# Substitutions in a minibinder against a gammaproteobacterial SH3 domain-containing protein

The target was an SH3 domain-containing protein from Gammaproteobacteria.

Target sequence: MKYIVTEQHRSEYPEPISFSKGAVLAIGERYEGKEGWDNWYFCTTPGHAGGWVPGQVIERLPGEGGRALEDYCARELDVDPGELLEGGRQLNGWVWCHKGDLAGWVPLAVVRKQD

Starting binder sequence: PPPDPEEARSAEAERRRRERLRRSATGLLTYLIETEAPERLRNPRSGESAEEIRREYGRQISQVLQILEEL

Computed backbone of the complex, before any changes:
């Protein structure tokens, strides 16, 4: 799917959380901030600082543990108005996009589908 | 990811972020030691030795300890 950027986006997370399917992780608190951010959980993995993760890619195990259901990387793509992106998977209001050799999540709110 | 629910970039917000990470990393450490590694030793994957399992979880435990040390 082709998208065109309508608003600037910049990541505020220089070291995004990343893990492979099957990784053990801690699943902490559910996000309770601004409205519209449902189903996000604060997670920690070996080797990575903690970060917010969509609940769809993790499963809670007995006790305080969790496990990754699939590969996930929280990297966001920096974009400016007018740029063209190739988008794919969507999770919780974000779309995984490619801009040349760069890839990352972009808020659906800052793009529109290009006909 | 969602915006931080706390006030951005204050000293108090940074202390709360560090405490959140400390709690999460401590829980992960506990889970690895008390649950995950023992369960894997009881149920190895095909061809996996106890030494390989201990090495793998030792590495993961060390990584979590490094996170805690940097907080």
């Amino acid at each position: 799917m082709k998208y065109i950027v309508t608003e600037q986006h910049r990541s505020e997370y220089p070291e995004p959380i990343s893990f492979s399917k099957g990784a053990v992780l801690a699943i902490g608190e559910r996000y309770e901030g601004k409205e519209g951010w449902d189903n996000w959980y604060f997670c920690t993995t070996p080797g990575h600082a903690g970060g917010w993760v969509p609940g769809q890619v993790i499963e809670r195990l007995p006790g305080e543990g969790g496990r990754a259901l699939e590969d996930y990387c929280a990297r966001e793509l920096d974009v400016d108005p007018g740029e063209l992106l190739e988008g794919g998977r969507q999770l919780n209001g974000w779309v995984w996009c490619h801009k040349g050799d760069l890839a990352g999540w972009v808020p659906l709110a800052v793009v529109r589908k290009q006909d | 990811p969602p915006p931080d629910p706390e006030e951005a970039r204050s000293a108090e917000a940074e202390r709360r972020r560090r405490e959140r990470l400390r709690r999460s990393a401590t829980g992960l450490l506990t889970y690895l030691i008390e649950t995950e590694a023992p369960e894997r030793l009881r149920n190895p994957r095909s061809g996996e030795s106890a030494e390989e399992i201990r090495r793998e979880y030792g590495r993961q435990i060390s990584q979590v300890l490094q996170i805690l040390e940097e907080l």

All structures and effects on binding described here were computed, and none was tested experimentally.

## P3V

In the P3V mutant, predicted recognition of the target matched that of the starting design, which remained the incumbent. In the binder's N-terminal loop, P3 had rested against target K34 and W37 and made a backbone hydrogen bond to target Y31. Valine lay against target E12 and Y13 instead, apparently an even trade.

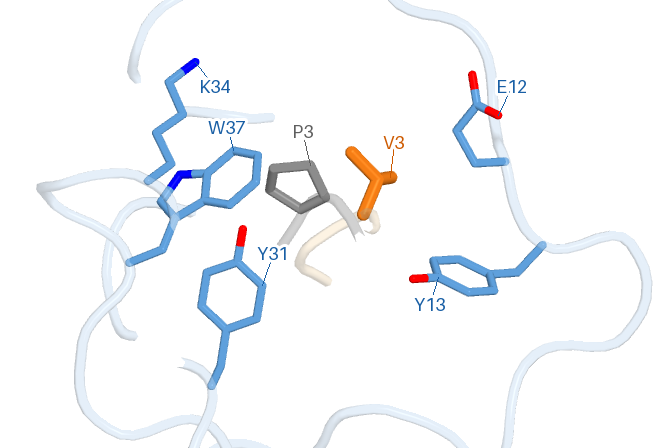
P3V with target E12, Y13, Y31, K34 and W37, showing the old side chain in gray, the new in orange and target residues in blue. In every panel, a dashed line is a polar contact in that particular model; the text goes by what most predictions agree on, which may be fewer bonds.

## E36K

The E36K mutant was predicted to bind about as tightly as the incumbent. E36, in the binder's first helix, had touched target V24 and formed a salt bridge with target R67. Lysine held no lasting contact, and the binder repositioned. The salt bridge seemed dispensable at this stage, perhaps offset by new N-terminal contacts with target Y13, W40 and W52.

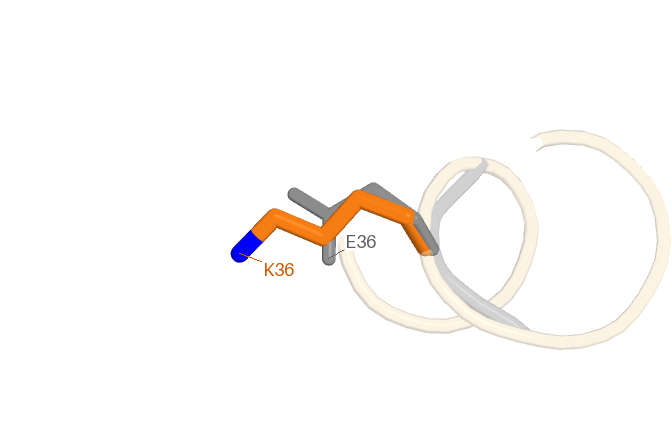
E36K, with the old binder overlaid on the new pose and no target residue near enough to draw.

## P5S

The modeled effect of P5S on binding was neutral. The loop proline had leaned on target Y31, whereas the small, polar serine found no stable partner. That ring contact probably contributed little.

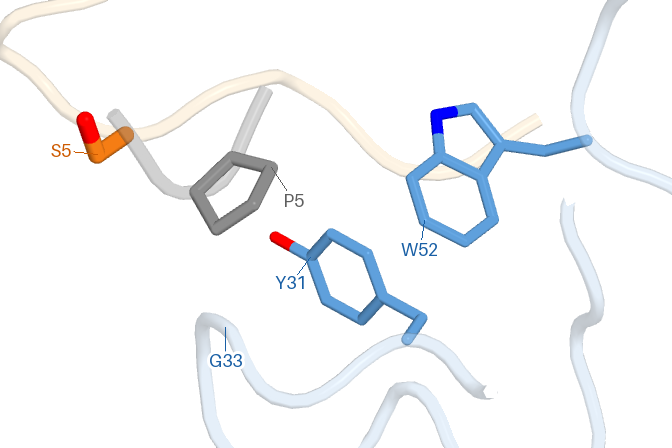
P5S with target Y31, G33 and W52.

## A25M

With A25M, computed recognition was level with the incumbent's. This first-helix alanine had only grazed target T44, while the longer methionine reached target L25 and A26. The binder moved, however, and its R20 and S24 left target F42, which may have canceled any hydrophobic gain.

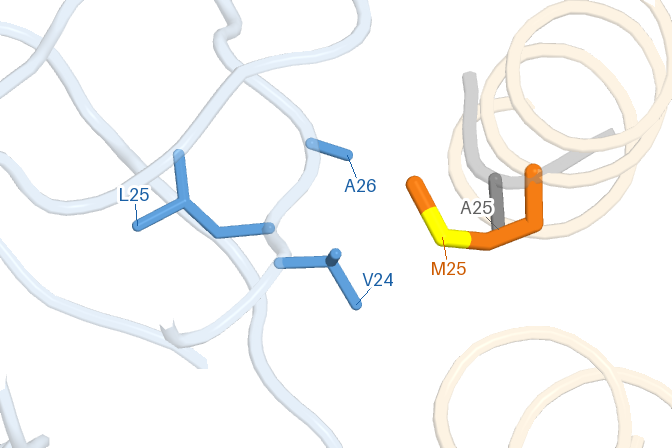
A25M with target V24, L25 and A26, the old binder overlaid on the new pose.

## P3M

P3M was expected to leave affinity about where it was. Methionine gave up proline's contacts with target Y31, K34 and W37 and settled against target E12. As with valine, a different nonpolar side chain seemed only to relocate the contact.

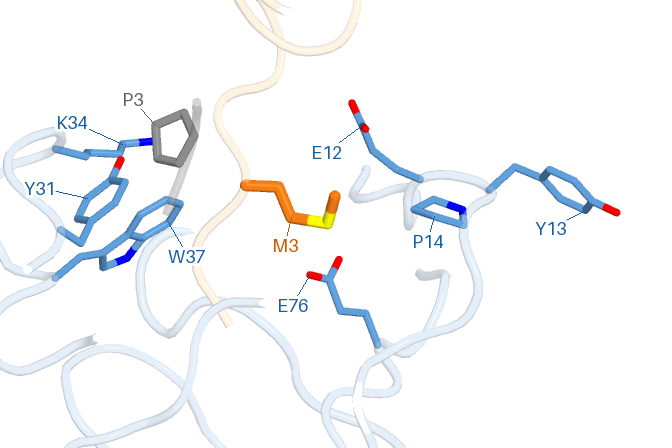
P3M with target E12, Y13, Y31, K34, W37 and E76.

## P1G

The P1G substitution had no clear effect on predicted binding. The binder's first proline had nestled against target Y13, E76 and W94. Glycine lost that packing but made a backbone hydrogen bond to target E76, which possibly compensated.

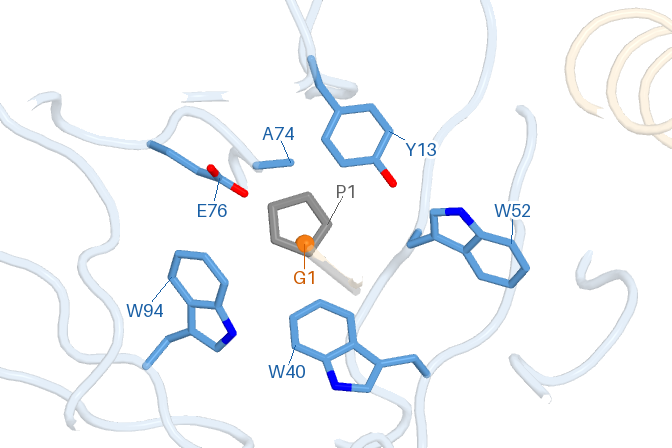
P1G with target Y13, W40, W52, A74, E76 and W94.

## E36L

In the E36L mutant, modeled recognition was comparable to the incumbent's. Leucine kept the contact with target V24 but could not pair with target R67. Like lysine, it suggested that this arrangement of the complex did not depend on an acid at binder position 36.

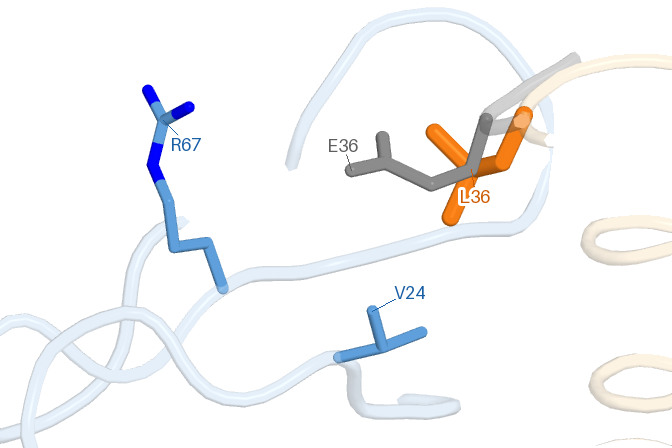
E36L with target V24 and R67.

## A25K

The A25K mutant was predicted to bind less tightly than the incumbent. Where alanine had just brushed target T44, lysine pressed against it and hydrogen-bonded to the backbone of target T45. Meanwhile, binder S24 lost contact with target F42, and binder L28 with target T44. Since methionine had been tolerated, the charge or its placement was a likelier problem than length.

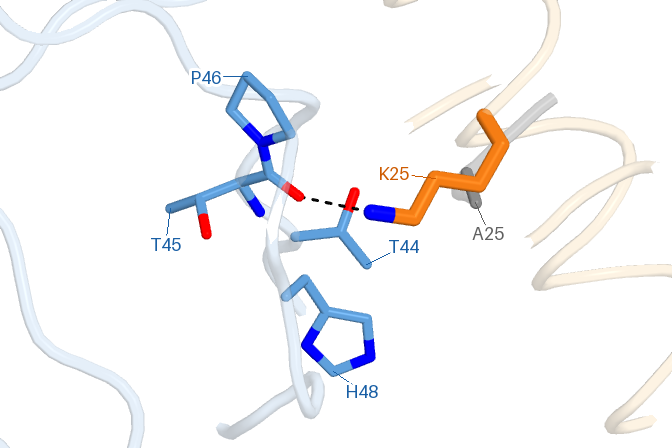
A25K with target T44, T45, P46 and H48.

## L28K

The computed effect of L28K on binding was strongly unfavorable. L28, in the binder's first helix, had sat among target V24, L25, T44, T45 and P46. With lysine, the binder could not be placed reliably on the target, so its new contacts were unknown. Burying a charge on this largely nonpolar patch was the plausible cost.

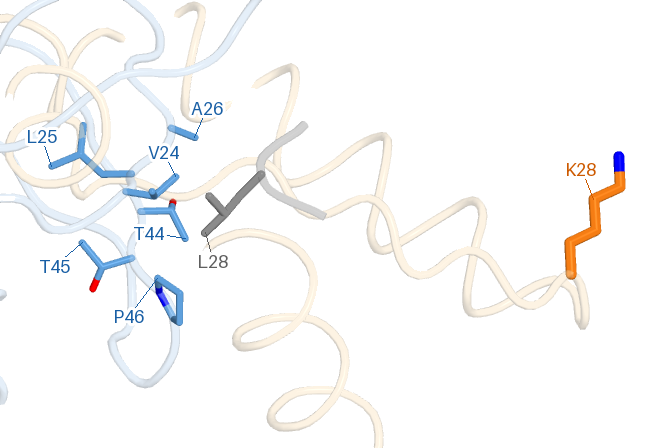
L28K overlaid on the earlier design's pose, with target V24, L25, A26, T44, T45 and P46.

## Q63E

For Q63E, predicted recognition was essentially unchanged. Q63, in the binder's second helix, had lain against target P46. Glutamate, similar in shape, kept that contact and also touched target G47. None of the substitutions so far was carried forward.

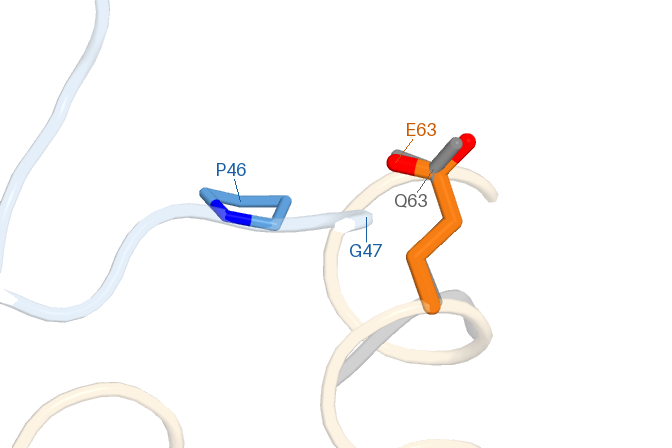
Q63E with target P46 and G47.

## V64A

The V64A mutant was predicted to bind more tightly than the incumbent, and replaced it. The second-helix valine had touched target P46, while alanine had no persistent contact. The gains appeared elsewhere, as binder D4 and S24 made backbone hydrogen bonds with target Y13 and T44, respectively. Removing a branched side chain may have let the binder seat more comfortably.

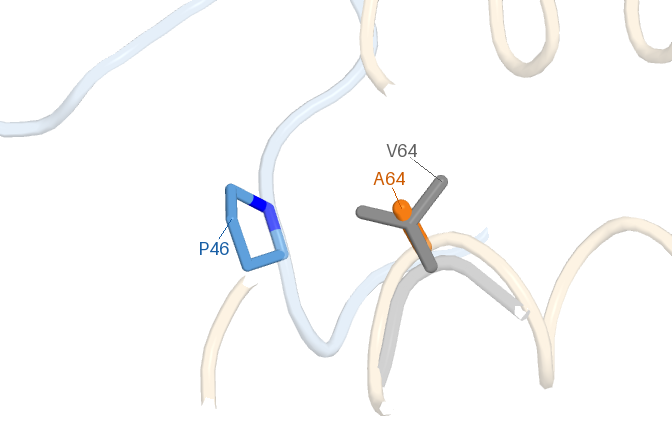
V64A with target P46.

## P3H

Added to the V64A incumbent, P3H had a strongly favorable effect on modeled binding. Proline had touched target W37 and made a backbone hydrogen bond to target Y31. Histidine retained that bond, lay against target E12, Y13 and E76, and hydrogen-bonded to E76. Its polar ring could both pack and donate a hydrogen bond at this acidic site, which may explain why it outdid valine and methionine, although those were tried without V64A.

The binder also reoriented. Its P1 gained target W40, A74 and W105, while its P5 left target Y31 and W52. P3H+V64A became the incumbent.

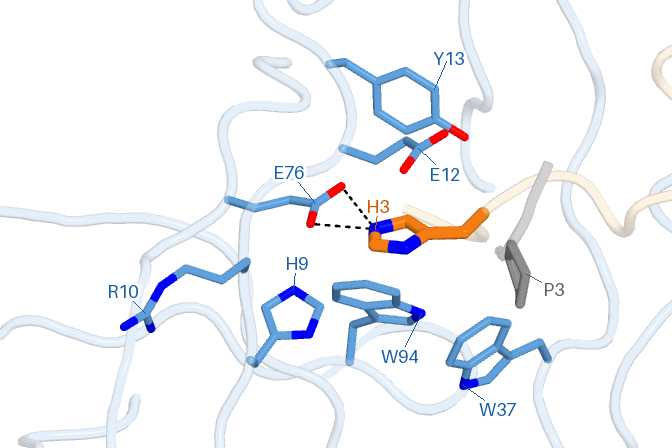
P3H with target H9, R10, E12, Y13, W37, E76 and W94.

## Q60A

In the Q60A mutant, predicted recognition was far poorer than in the incumbent. Q60, in the binder's second helix, had by now come to lie on target V24 and hydrogen-bond to target R67. Alanine did neither and touched target P46 instead. The binder moved, separating its D4 from target W52 and its R17 from target E29. Glutamine's reach and amide group may have helped fix the orientation.

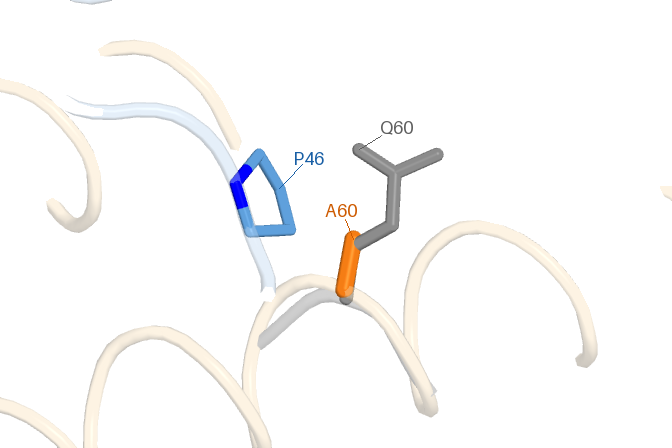
Q60A with target P46, the old binder overlaid on the new pose.

## A64T

The A64T mutant was expected to bind much less tightly than the incumbent. Alanine had been only marginally in contact with target V24, and threonine was equally marginal against target P46. The binder shifted, and its D4 and R17 again left target W52 and E29. Threonine branches close to the backbone as valine does, so both results suggested that position 64 had little room for that shape.

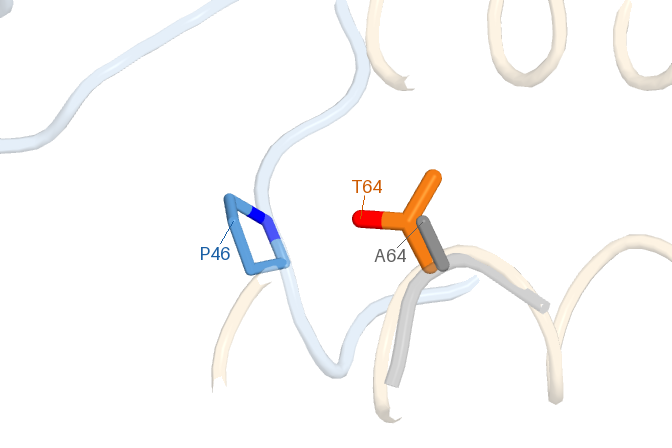
A64T with target P46, the old binder overlaid on the new pose.

## T35E

The predicted effect of T35E on binding was unfavorable. Neither residue at this first-helix position held on to the target, so direct contacts did not explain the result. In the altered complex, binder R17 swung from target E29 toward target T44, T45 and P46. Binder R9 lost its salt bridge with target E12, and binder H3 its backbone bond to target Y31.

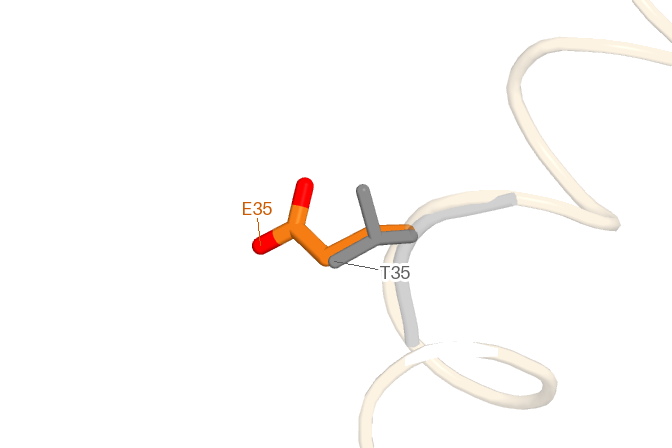
T35E, with the old binder overlaid on the new pose and no target residue within drawing range.

## R15E

With R15E, computed recognition fell far below the incumbent's. Neither side chain at this first-helix position engaged the target consistently, yet the binder moved and its D4 and R17 lost target W52 and E29. Charge reversal might have disturbed the helix or the attraction to acidic target residues, but the contacts left the cause open.

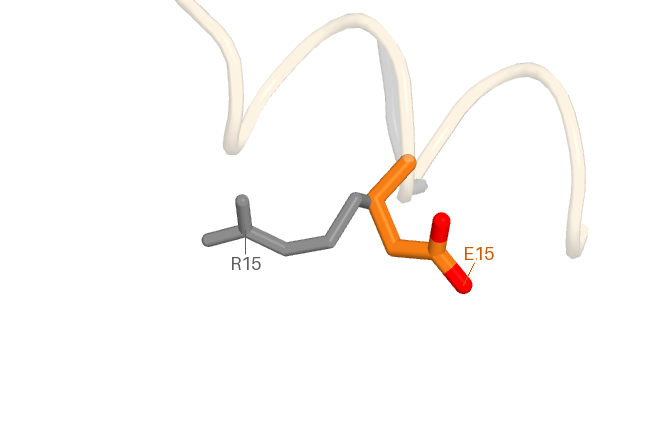
R15E, with the old binder overlaid on the new pose and no target residue close enough to show.

## E69A

The E69A mutant was predicted to bind far more weakly than the incumbent. This second-helix position had no regular target partner before or after. The complex rearranged much as with T35E, loosening binder H3, R9 and R17 from target Y31, E12 and E29, respectively. Nothing at position 69 itself accounted for the loss.

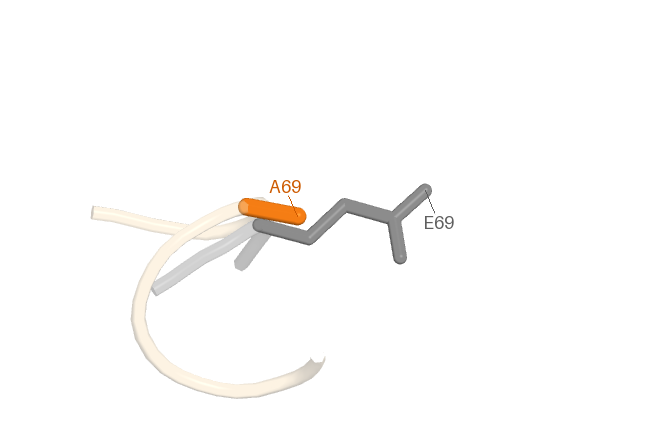
E69A, with the old binder overlaid on the new pose and no target residue near enough to appear.

## E36A

The modeled effect of E36A on binding was strongly unfavorable. Alanine removed the salt bridge with target R67 and offered nothing in exchange. The binder repositioned, and its P1, H3 and R9 lost interactions with target Y13, Y31 and E12, respectively. Lysine and leucine had been tolerated in the starting design, so the bridge may have mattered only in the newer arrangement, or alanine may have been too small.

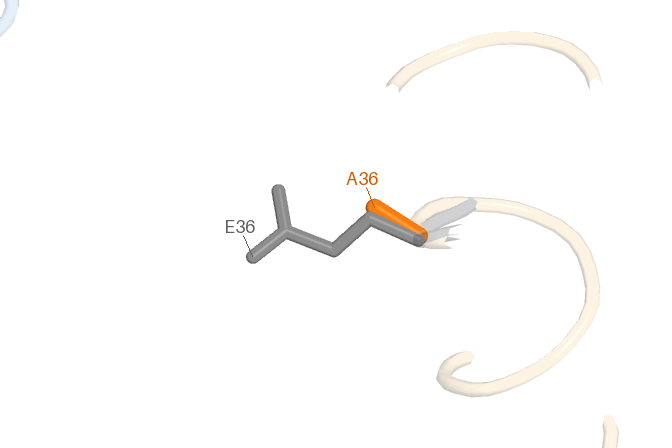
E36A, with the old binder overlaid on the new pose and no target residue close enough to draw.

## G27R

In the G27R mutant, predicted recognition was much poorer than in the incumbent. This first-helix glycine had skimmed target G63. Arginine reached target A26 and hydrogen-bonded to the backbone of target I27, but brought its positive charge close to target R60. The binder shifted, its H3 leaving target Y13 and its D4 leaving target W52. Bulk and repulsion probably outweighed the added contacts.

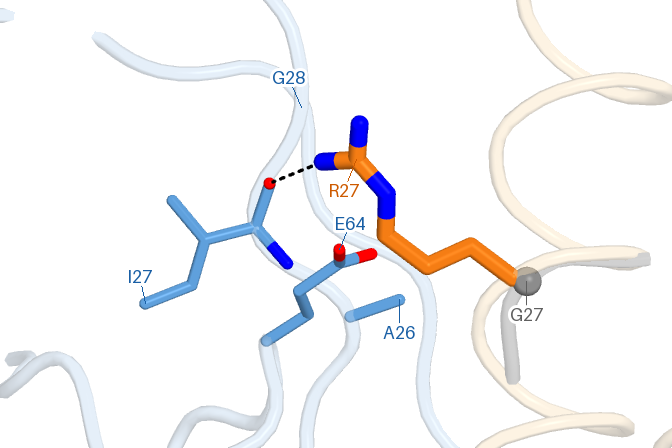
G27R with target A26, I27, G28 and E64, the old binder overlaid on the new pose.

## The resulting design

The best design overall was P3H+V64A. It was predicted to bind far better than the starting design, and its interface was modeled with confidence.

Final binder sequence: PPHDPEEARSAEAERRRRERLRRSATGLLTYLIETEAPERLRNPRSGESAEEIRREYGRQISQALQILEEL

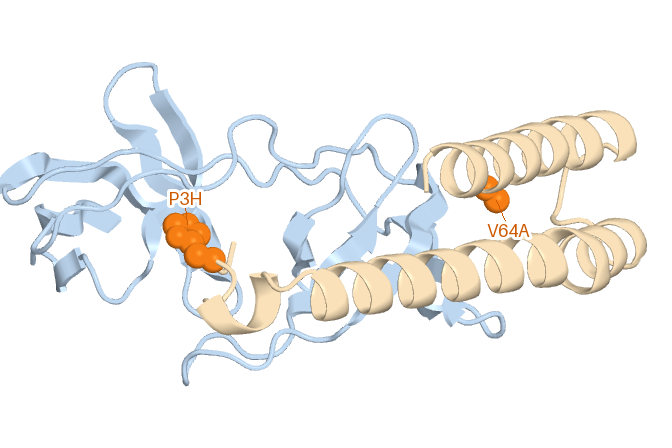
The whole final complex, with the target in pale blue, the binder in pale orange and side chains differing from the start as orange spheres.

## What the predictions favored

At the binder's N-terminus, the predictions favored histidine at position 3, able to pack among target E12, Y13 and E76 and hydrogen-bond to E76. Binder P1 and P2 filled an aromatic surface including target Y13, W37, W40, W52, W94 and W105, although glycine had served equally at position 1 in the starting design. Binder D4 bonded to target W52.

Along the first helix, the final model paired binder R9, R17 and R20 with target E12, E29 and E64. Binder L21 covered target A26 to G28 and F42 to T44, while binder S24 bonded to the target backbone. These positions were never substituted, so their importance was inferred from contacts alone. The predictions supported nonpolar leucine at binder position 28, near target V24, and glycine over arginine at 27.

Toward target R67, they favored keeping binder E36 and Q60 as polar partners. On the second helix, alanine was preferred at position 64, while binder Q63, Q66 and I67 lay over target P46.

The changes to avoid were positive side chains at binder positions 25, 27 and 28, branched ones at 64, and trimming 36 or 60 to alanine. Binder R15, T35 and E69 were also best left alone, since substitutions there weakened predicted binding despite their lack of stable contact with the target.